User: The target is a reactive intermediate/imine deaminase from Actinomycetota, possibly a single domain of it: MVCHMTIIHSSPSASAALEQFDIKNSTAIQVGDLYFFSGMTAIDLETFEVTGGDLATQARVALENFGLMLEDMGLSLDHVIKVNTQLTDVSEFATWNEVFLDVFEAPYPCRTTVGAPLVVGDIEVEIIAATTPRR

The starting design is a 70-residue minibinder: SKNYSGEVVSLFTLLAIARLIRRLMAIAEEQGDKKALKELEELEQALKSGSMHPAEIYERLQEIERRLNQ

This is the structural model for those sequences.
Amino acid sequence: MVCHMTIIHSSPSASAALEQFDIKNSTAIQVGDLYFFSGMTAIDLETFEVTGGDLATQARVALENFGLMLEDMGLSLDHVIKVNTQLTDVSEFATWNEVFLDVFEAPYPCRTTVGAPLVVGDIEVEIIAATTPRR
Amino acid sequence: SKNYSGEVVSLFTLLAIARLIRRLMAIAEEQGDKKALKELEELEQALKSGSMHPAEIYERLQEIERRLNQ
Repeated sequence: MVCHMTIIHSSPSASAALEQFDIKNSTAIQVGDLYFFSGMTAIDLETFEVTGGDLATQARVALENFGLMLEDMGLSLDHVIKVNTQLTDVSEFATWNEVFLDVFEAPYPCRTTVGAPLVVGDIEVEIIAATTPRR
Repeated sequence: SKNYSGEVVSLFTLLAIARLIRRLMAIAEEQGDKKALKELEELEQALKSGSMHPAEIYERLQEIERRLNQ
């Protein structure tokens, strides 16, 4: 009988920053072959400062952050199978799409993009990854 | 706190707020700005207790940042 492992990925600096607020979260959870990530915005992963800039800049920072987190897990953006995106301004979908097509290669991840107000930034991205790459 | 506005609050949103509070406290301490320090302490407690929506906290933090940079 194979034991199914659940692996919790957390950032020590993020956990320390939120300890006094009794806010708990995981950066990512792996169940079998699937990795589920907390949402990401355009923020520096070491300092948590907001990057700013236009939508394209923010989108690239959010995806670069996932690339770094995936690398720490022995994965890359080629392992991303689903991308959920929230935009404060859906009229900028074409800009987001240009970044998406520049960052990912075919076969592309599944996608959902919606409009939503955000407290910080103009884009928030959530991914699901798998141990078997798309390509 | 009420999230009726539909504004999304994620882990990294809360981290950005927590980090900004700490950074502004350091600046206010260096400047000897006791009024800003008291405001920042109140916002920190509001975040901890949930008595104020994170969006409002962030807006007030941006206002304090602007004043400290004058």

What is the site like?

Reply: It is mostly loops. The target offers hydrophobic side chains at helical Phe21 and nearby Ile23, at Met40, Ile43, Leu45 and Phe48, and from Pro117 to Val120. Its polar groups include Glu49 in a loop and Gln86 and Glu124 on strands. The starting binder has three helices and no reliably predicted placement on the target. All structures and binding changes here are computed predictions, not measurements.

User: In the first round, what do methionine in place of the binder's Leu14 and valine in place of its Ala55 do to affinity?

Reply: They reduce predicted affinity. Methionine is more flexible than the leucine in helix 1, and valine suits helix 3 less well than alanine, but there are no dependable contacts to explain the loss. The start remains the incumbent, the best design so far and the basis for the next change.

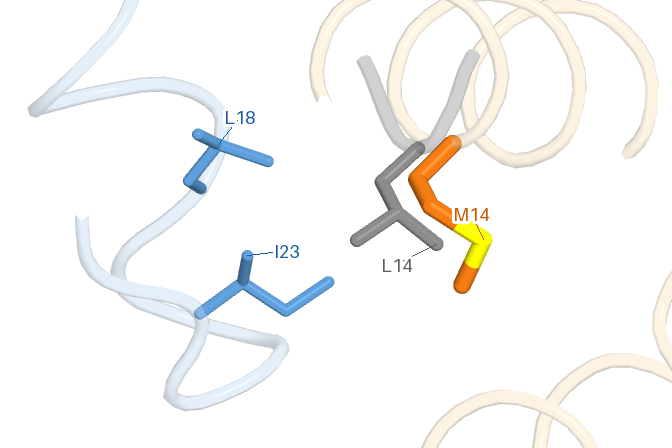
Methionine in place of binder Leu14, with the old side chain gray, the new one orange, and target Leu18 and Ile23 blue. Here and below, any dashes link polar atoms that lie close in one sampled model; the discussion ignores those that don't recur across predictions.

User: How would phenylalanine in place of both Gly6 and Leu15 change the binder's interaction with the target?

Reply: It would weaken the modelled interaction. A flexible loop position and a helix 1 position both gain bulky rings, and their effects cannot be separated.

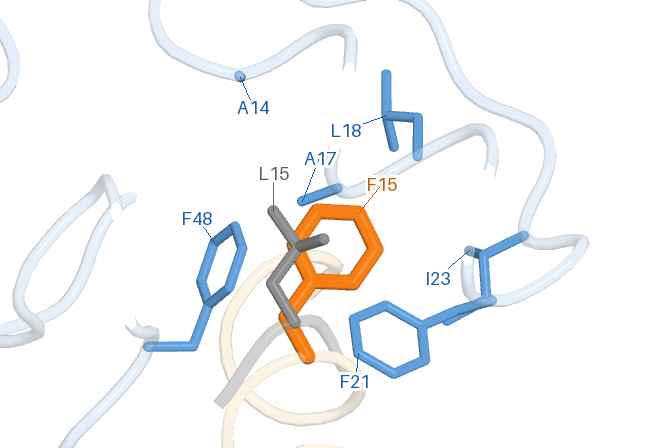
Phenylalanine in place of binder Leu15, with target Leu18, Phe21, Ile23 and Phe48.

User: Do lysine in place of Ser10 and tyrosine in place of Arg22 cost the binder anything?

Reply: Yes, predicted binding is lost. The binder's loop gains a positive charge while helix 1 gives one up, but the placement is too uncertain to say which matters.

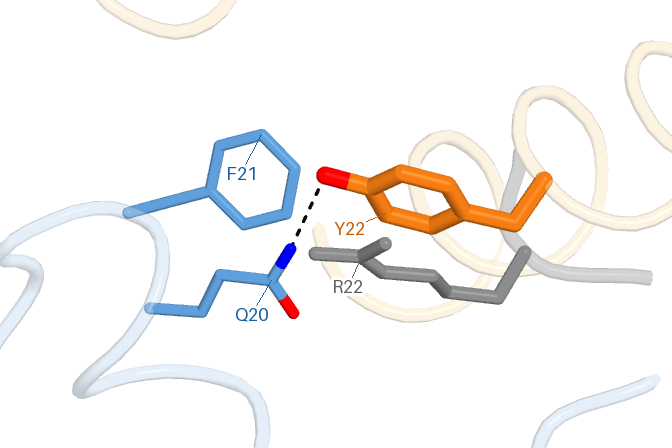
Tyrosine in place of binder Arg22, with target Gln20 and Phe21.

User: What do threonine in place of Val8 and aspartate in place of Ser49 do to the binder's affinity?

Reply: They leave predicted affinity about where it is. Threonine adds a hydroxyl to the loop while keeping valine's branched shape, and aspartate adds a charge to helix 2. Neither is kept.

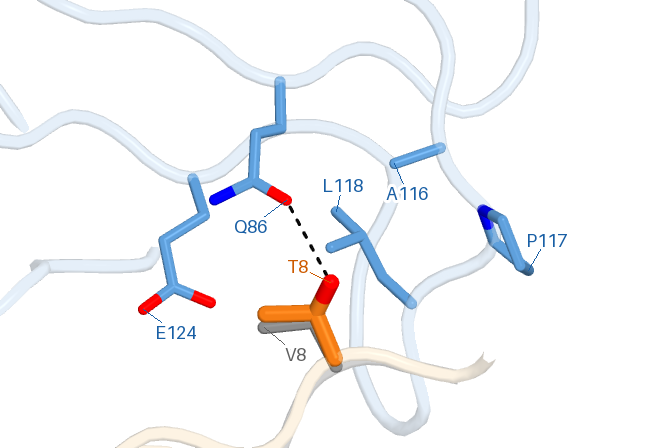
Threonine in place of binder Val8, with target Gln86, Pro117, Leu118 and Glu124.

User: How would lysine in place of the binder's Ser10 and arginine in place of its Thr13 change the interaction?

Reply: They would weaken it, according to the prediction. Long, positive side chains replace small hydroxyl-bearing ones in the loop and helix 1. Both pairs containing Lys10 fare worse, which casts suspicion on it without isolating it.

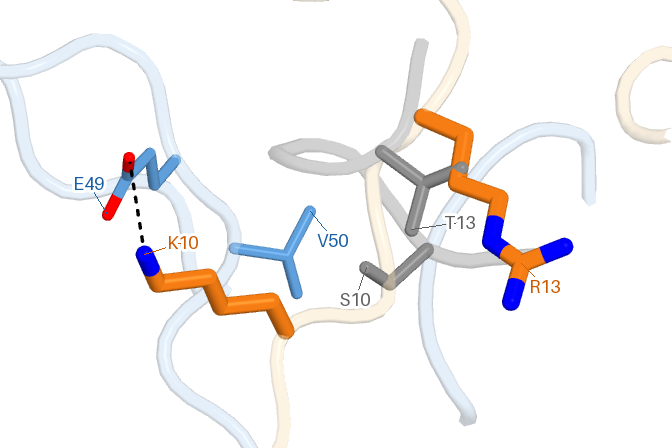
Lysine and arginine in place of binder Ser10 and Thr13, the old binder laid onto the new pose, with target Glu49 and Val50.

User: Does tryptophan in place of the binder's Leu15 cost us anything in binding?

Reply: Yes, computed binding falls. Together with the earlier phenylalanine, this suggests that large rings suit this helix 1 position poorly, though no trustworthy pose shows why.

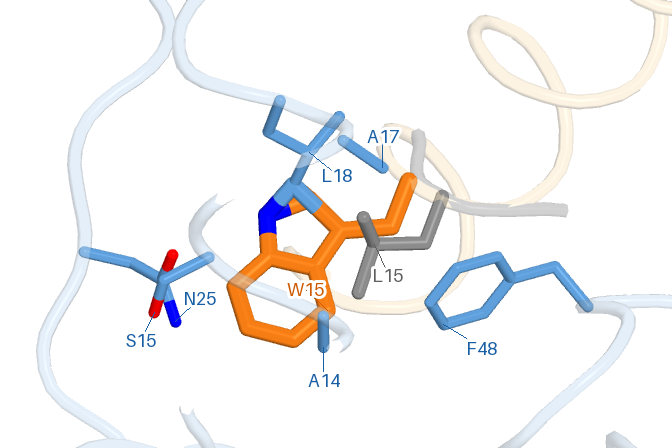
Tryptophan in place of binder Leu15, with target Ala14, Leu18, Asn25 and Phe48.

User: What do aspartate in place of Glu7 and proline in place of Ser10 do to the binder's affinity?

Reply: They lower expected affinity. Both sit in the loop, where aspartate keeps the negative charge on a shorter side chain and proline removes a hydroxyl and restricts the backbone. Either could be responsible.

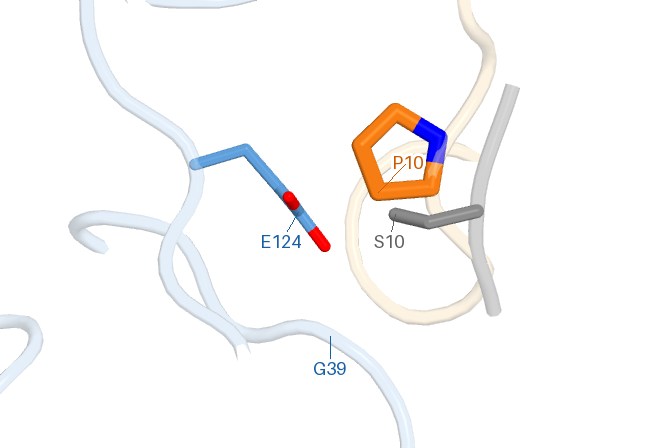
Proline in place of binder Ser10, with target Gly39 and Glu124.

User: How would threonine in place of the binder's Glu44 change the interaction?

Reply: It likely wouldn't change it. Removing this negative charge from helix 2 gives much the same prediction, with the placement still unresolved, so the incumbent stays.

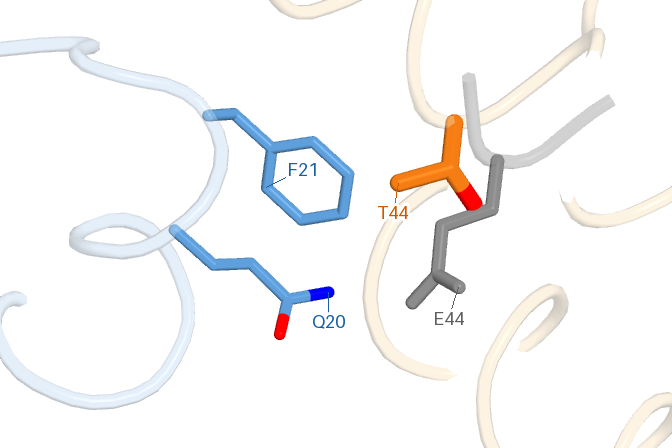
Threonine in place of binder Glu44, with target Gln20 and Phe21.

User: Does lysine in place of the binder's Leu47 cost us any binding?

Reply: No cost; predicted binding roughly holds. A hydrophobic residue in helix 2 becomes charged, but tolerance in a binder with no settled pose says little about the position. The change is not kept.

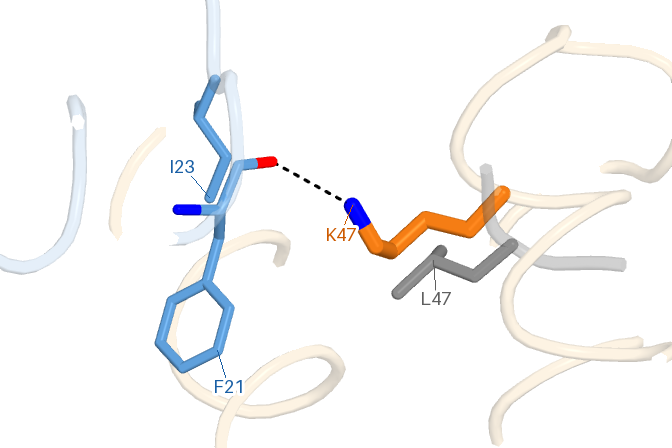
Lysine in place of binder Leu47, with target Phe21 and Ile23.

User: What do alanine in place of Leu14 and aspartate in place of Ala16 do to the binder's affinity?

Reply: They reduce modelled affinity. Both make helix 1 less hydrophobic, which could hurt at a site rich in nonpolar side chains, although no reliable contacts confirm this.

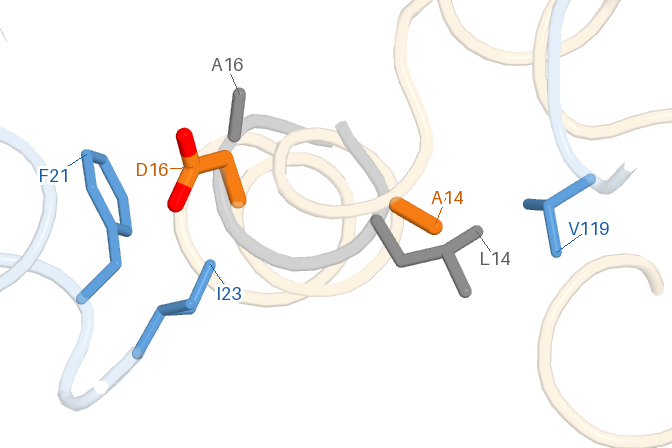
Alanine and aspartate in place of binder Leu14 and Ala16, the old binder laid onto the new pose, with target Phe21, Ile23 and Val119.

User: How would tyrosine in place of the binder's Ala55 change the interaction?

Reply: It would weaken the predicted interaction. Like the earlier valine, tyrosine enlarges a small residue in helix 3. Room may be limited there, but that is only an inference.

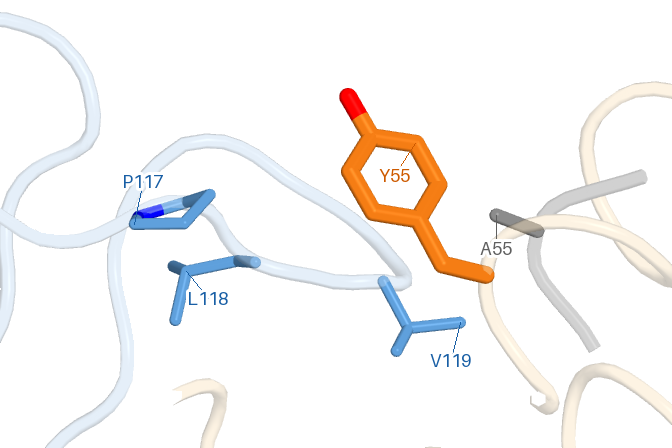
Tyrosine in place of binder Ala55, with target Pro117, Leu118 and Val119.

User: Do threonine in place of Ala18 and glutamine in place of Tyr58 cost the binder anything?

Reply: Yes, binding is predicted to drop. Helix 1 gains a branched polar residue and helix 3 loses an aromatic ring. With the pose uncertain, the cause remains open.

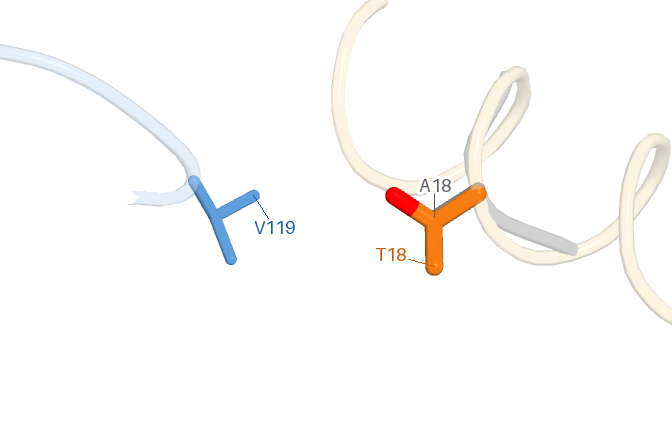
Threonine in place of binder Ala18, the old binder laid onto the new pose, with target Val119.

User: What does tyrosine in place of the binder's Glu7 do to affinity?

Reply: It raises predicted affinity greatly, and this design becomes the incumbent. With glutamate in this loop position the binder has no dependable placement; with tyrosine it has one, and the new side chain rests against target Pro117, Leu118 and Val119. An aromatic ring can cover that nonpolar stretch, whereas a carboxylate is costly to take out of water. The ring plausibly anchors the binder, which the earlier aspartate could not do.

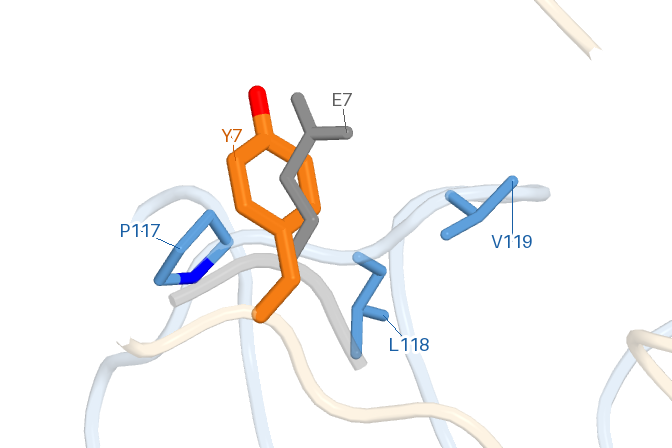
Tyrosine in place of binder Glu7, with target Pro117, Leu118 and Val119.

User: How would tyrosine in place of Phe12 and phenylalanine in place of Leu47 change this incumbent's interaction?

Reply: They would strengthen it in the prediction, and both carry forward. In helix 2, binder Leu47 only grazes target Phe21, whereas Phe47 lies against both Phe21 and Ile23, probably because the larger ring reaches further. In helix 1, binder Tyr12 keeps phenylalanine's contacts with target Met40, Ile43 and Leu45 but loses Thr27, Ser38 and Met69. Elsewhere, binder Arg22 meets target Gln20, and binder Leu11 leaves target Ser26. The added packing makes Phe47 a tempting explanation, but neither change is tested alone.

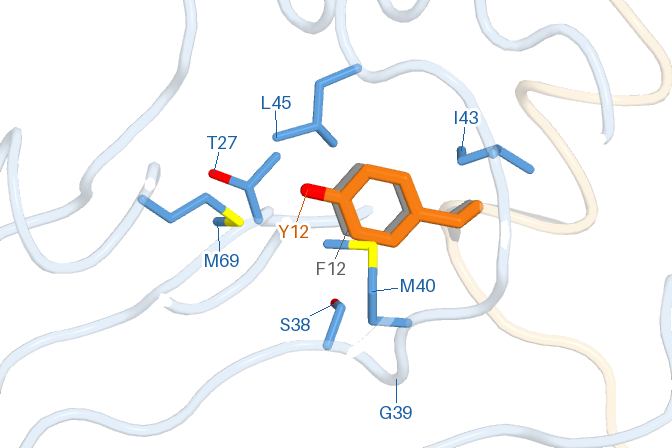
Tyrosine in place of binder Phe12, with target Thr27, Ser38, Met40, Ile43, Leu45 and Met69.

User: Do glutamate in place of Tyr12 and glutamine in place of Arg19 cost the binder anything?

Reply: Yes, a great deal of predicted binding is lost, so the incumbent stays. Binder Glu12 touches target Met40 and Thr41, gives up Ile43 and Leu45, and brings its negative charge close to target Glu124. Further along helix 1, binder Arg19 contacts target Thr47, Phe48 and Glu49, forming a salt bridge with the last, while glutamine retains only Phe48. Lost packing, charge repulsion and the broken bridge could all contribute.

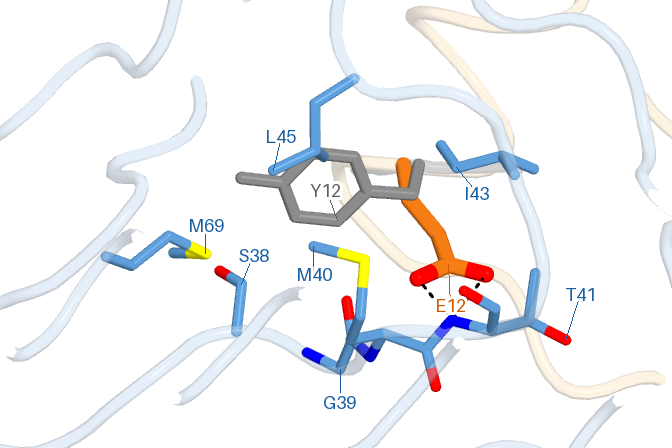
Glutamate in place of binder Tyr12, with target Met40, Thr41, Ile43 and Leu45.

User: What do glycine in place of Arg19 and lysine in place of Glu44 do to the binder's affinity?

Reply: They raise computed affinity, and both join the incumbent. Binder Gly19 loses the salt bridge and only brushes target Thr47 and Phe48. However, binder Arg23, one helical turn along, now hydrogen-bonds to the backbone of target Thr47 and leans on Glu49, perhaps using the vacated space. Binder Arg22 loses target Gln20. Binder Lys44 lies against target Phe21, as the glutamate does, so the contacts do not settle which change helps. The bridge does appear dispensable, which points toward Glu12 as the larger problem in the previous round.

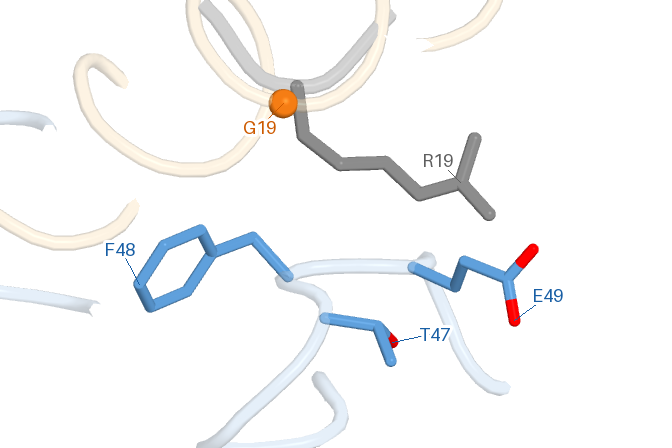
Glycine in place of binder Arg19, with target Thr47, Phe48 and Glu49.

User: How would glutamine in place of the binder's Tyr12 change the interaction?

Reply: It would weaken the modelled interaction, so tyrosine stays. Glutamine keeps target Met40 but loses Ile43 and Leu45, and binder Ser10 loses its hydrogen bond to the backbone of target Gly39. Since glutamine is neutral, a loss here needs no charge repulsion. This hydrophobic patch seems to prefer a ring, as both phenylalanine and tyrosine span it.

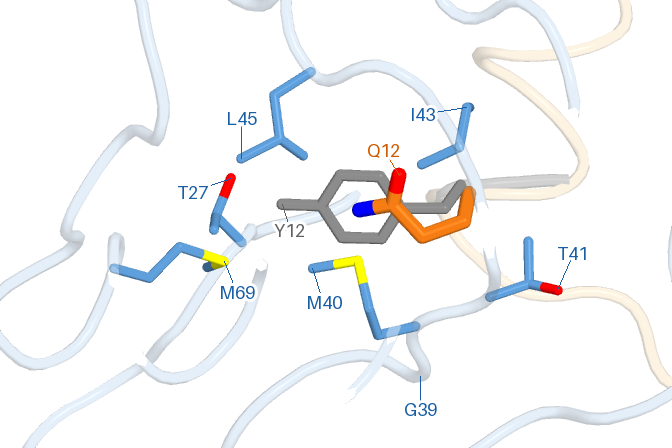
Glutamine in place of binder Tyr12, with target Gly39, Met40, Ile43 and Leu45.

User: Do asparagine in place of Val8 and valine in place of Arg23 cost the binder anything?

Reply: Yes, expected binding falls, and neither is kept. In the loop, binder Asn8 retains valine's contact with target Gln86 and its backbone hydrogen bond to Pro117. It adds hydrogen bonds to target Gln86 and Glu124 but loses the packing against Leu118. Binder Val23 has no lasting target contact, giving up arginine's hold on target Thr47 and Glu49. New hydrogen bonds must repay the cost of shedding water and may not offset these losses, though either change could drive the result.

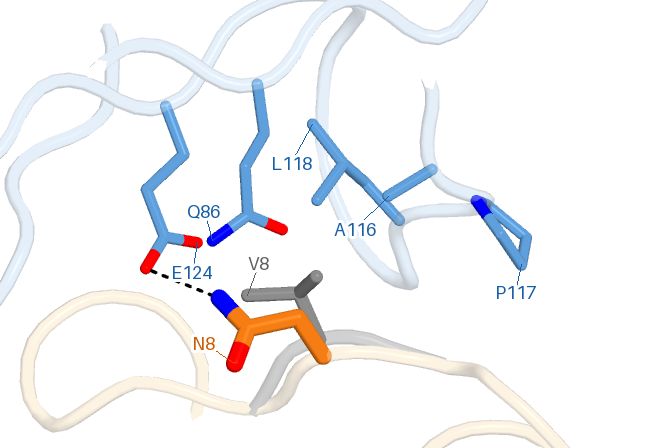
Asparagine in place of binder Val8, with target Gln86, Pro117, Leu118 and Glu124.

User: What does asparagine in place of both Ser10 and Leu11 do to the binder's affinity?

Reply: It reduces predicted affinity sharply, and the incumbent stands. Binder Asn10 still touches target Gly39 and hydrogen-bonds to Glu124, now also pressing against it, but lacks serine's bond to the Gly39 backbone. In helix 1, binder Asn11 keeps target Asn25 and loses leucine's contacts with Thr27 and Ser38. A new contact between binder Leu15 and target Leu18 does not compensate. A small hydroxyl followed by a hydrophobic side chain probably fits better here, although the two effects are not separated.

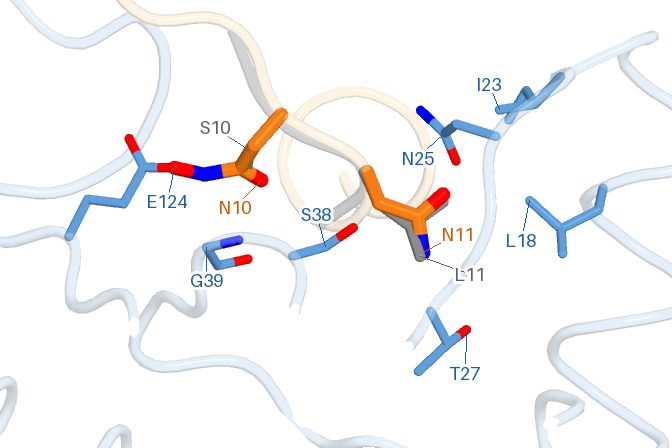
Asparagine in place of binder Ser10 and Leu11, with target Asn25, Thr27, Ser38, Gly39 and Glu124.

User: Which design is best overall?

Reply: The incumbent carrying Tyr7, Tyr12, Gly19, Lys44 and Phe47. It is predicted to bind far better than the start, with a confidently modelled interface. Its sequence is: SKNYSGYVVSLYTLLAIAGLIRRLMAIAEEQGDKKALKELEELKQAFKSGSMHPAEIYERLQEIERRLNQ

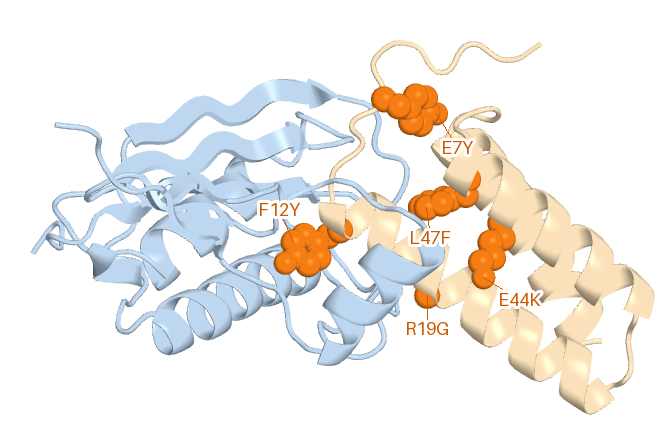
The whole final complex, with the target pale blue, the binder pale orange, and side chains that differ from the start as orange spheres.

User: What does this target want from a binder?

Reply: The predictions most clearly favor aromatic rings at two binder positions, each supported by a single change: Tyr7 against target Pro117 to Val119, and Tyr12 against target Met40, Ile43 and Leu45.

Paired changes give softer support for the binder residues between them. Nonpolar Val8 meets target Leu118 and bonds through its backbone to Pro117, small polar Ser10 hydrogen-bonds to target Gly39 and Glu124, and hydrophobic Leu11 covers target Asn25, Thr27 and Ser38.

The favored design also surrounds target Phe21 with the binder's nonpolar Ala18, Ile21 and Phe47 and the long side chains of its Arg22, Lys44 and Lys48. Binder Leu14 and Leu15 meet target Ile23 and Phe48 respectively, and binder Tyr58 covers target Val119 and Val120. With glycine at 19, binder Arg23 reaches target Thr47 and Glu49.

The predictions disfavor an acid at binder position 7, glutamine or glutamate at 12, and asparagine at 10 and 11 together. Bulky rings at 15 and 55 also fare poorly, though only tested in the starting design. Overall, they favor covering the target's hydrophobic patches and keeping hydrogen bonds to its backbone over adding polar side-chain contacts at their expense.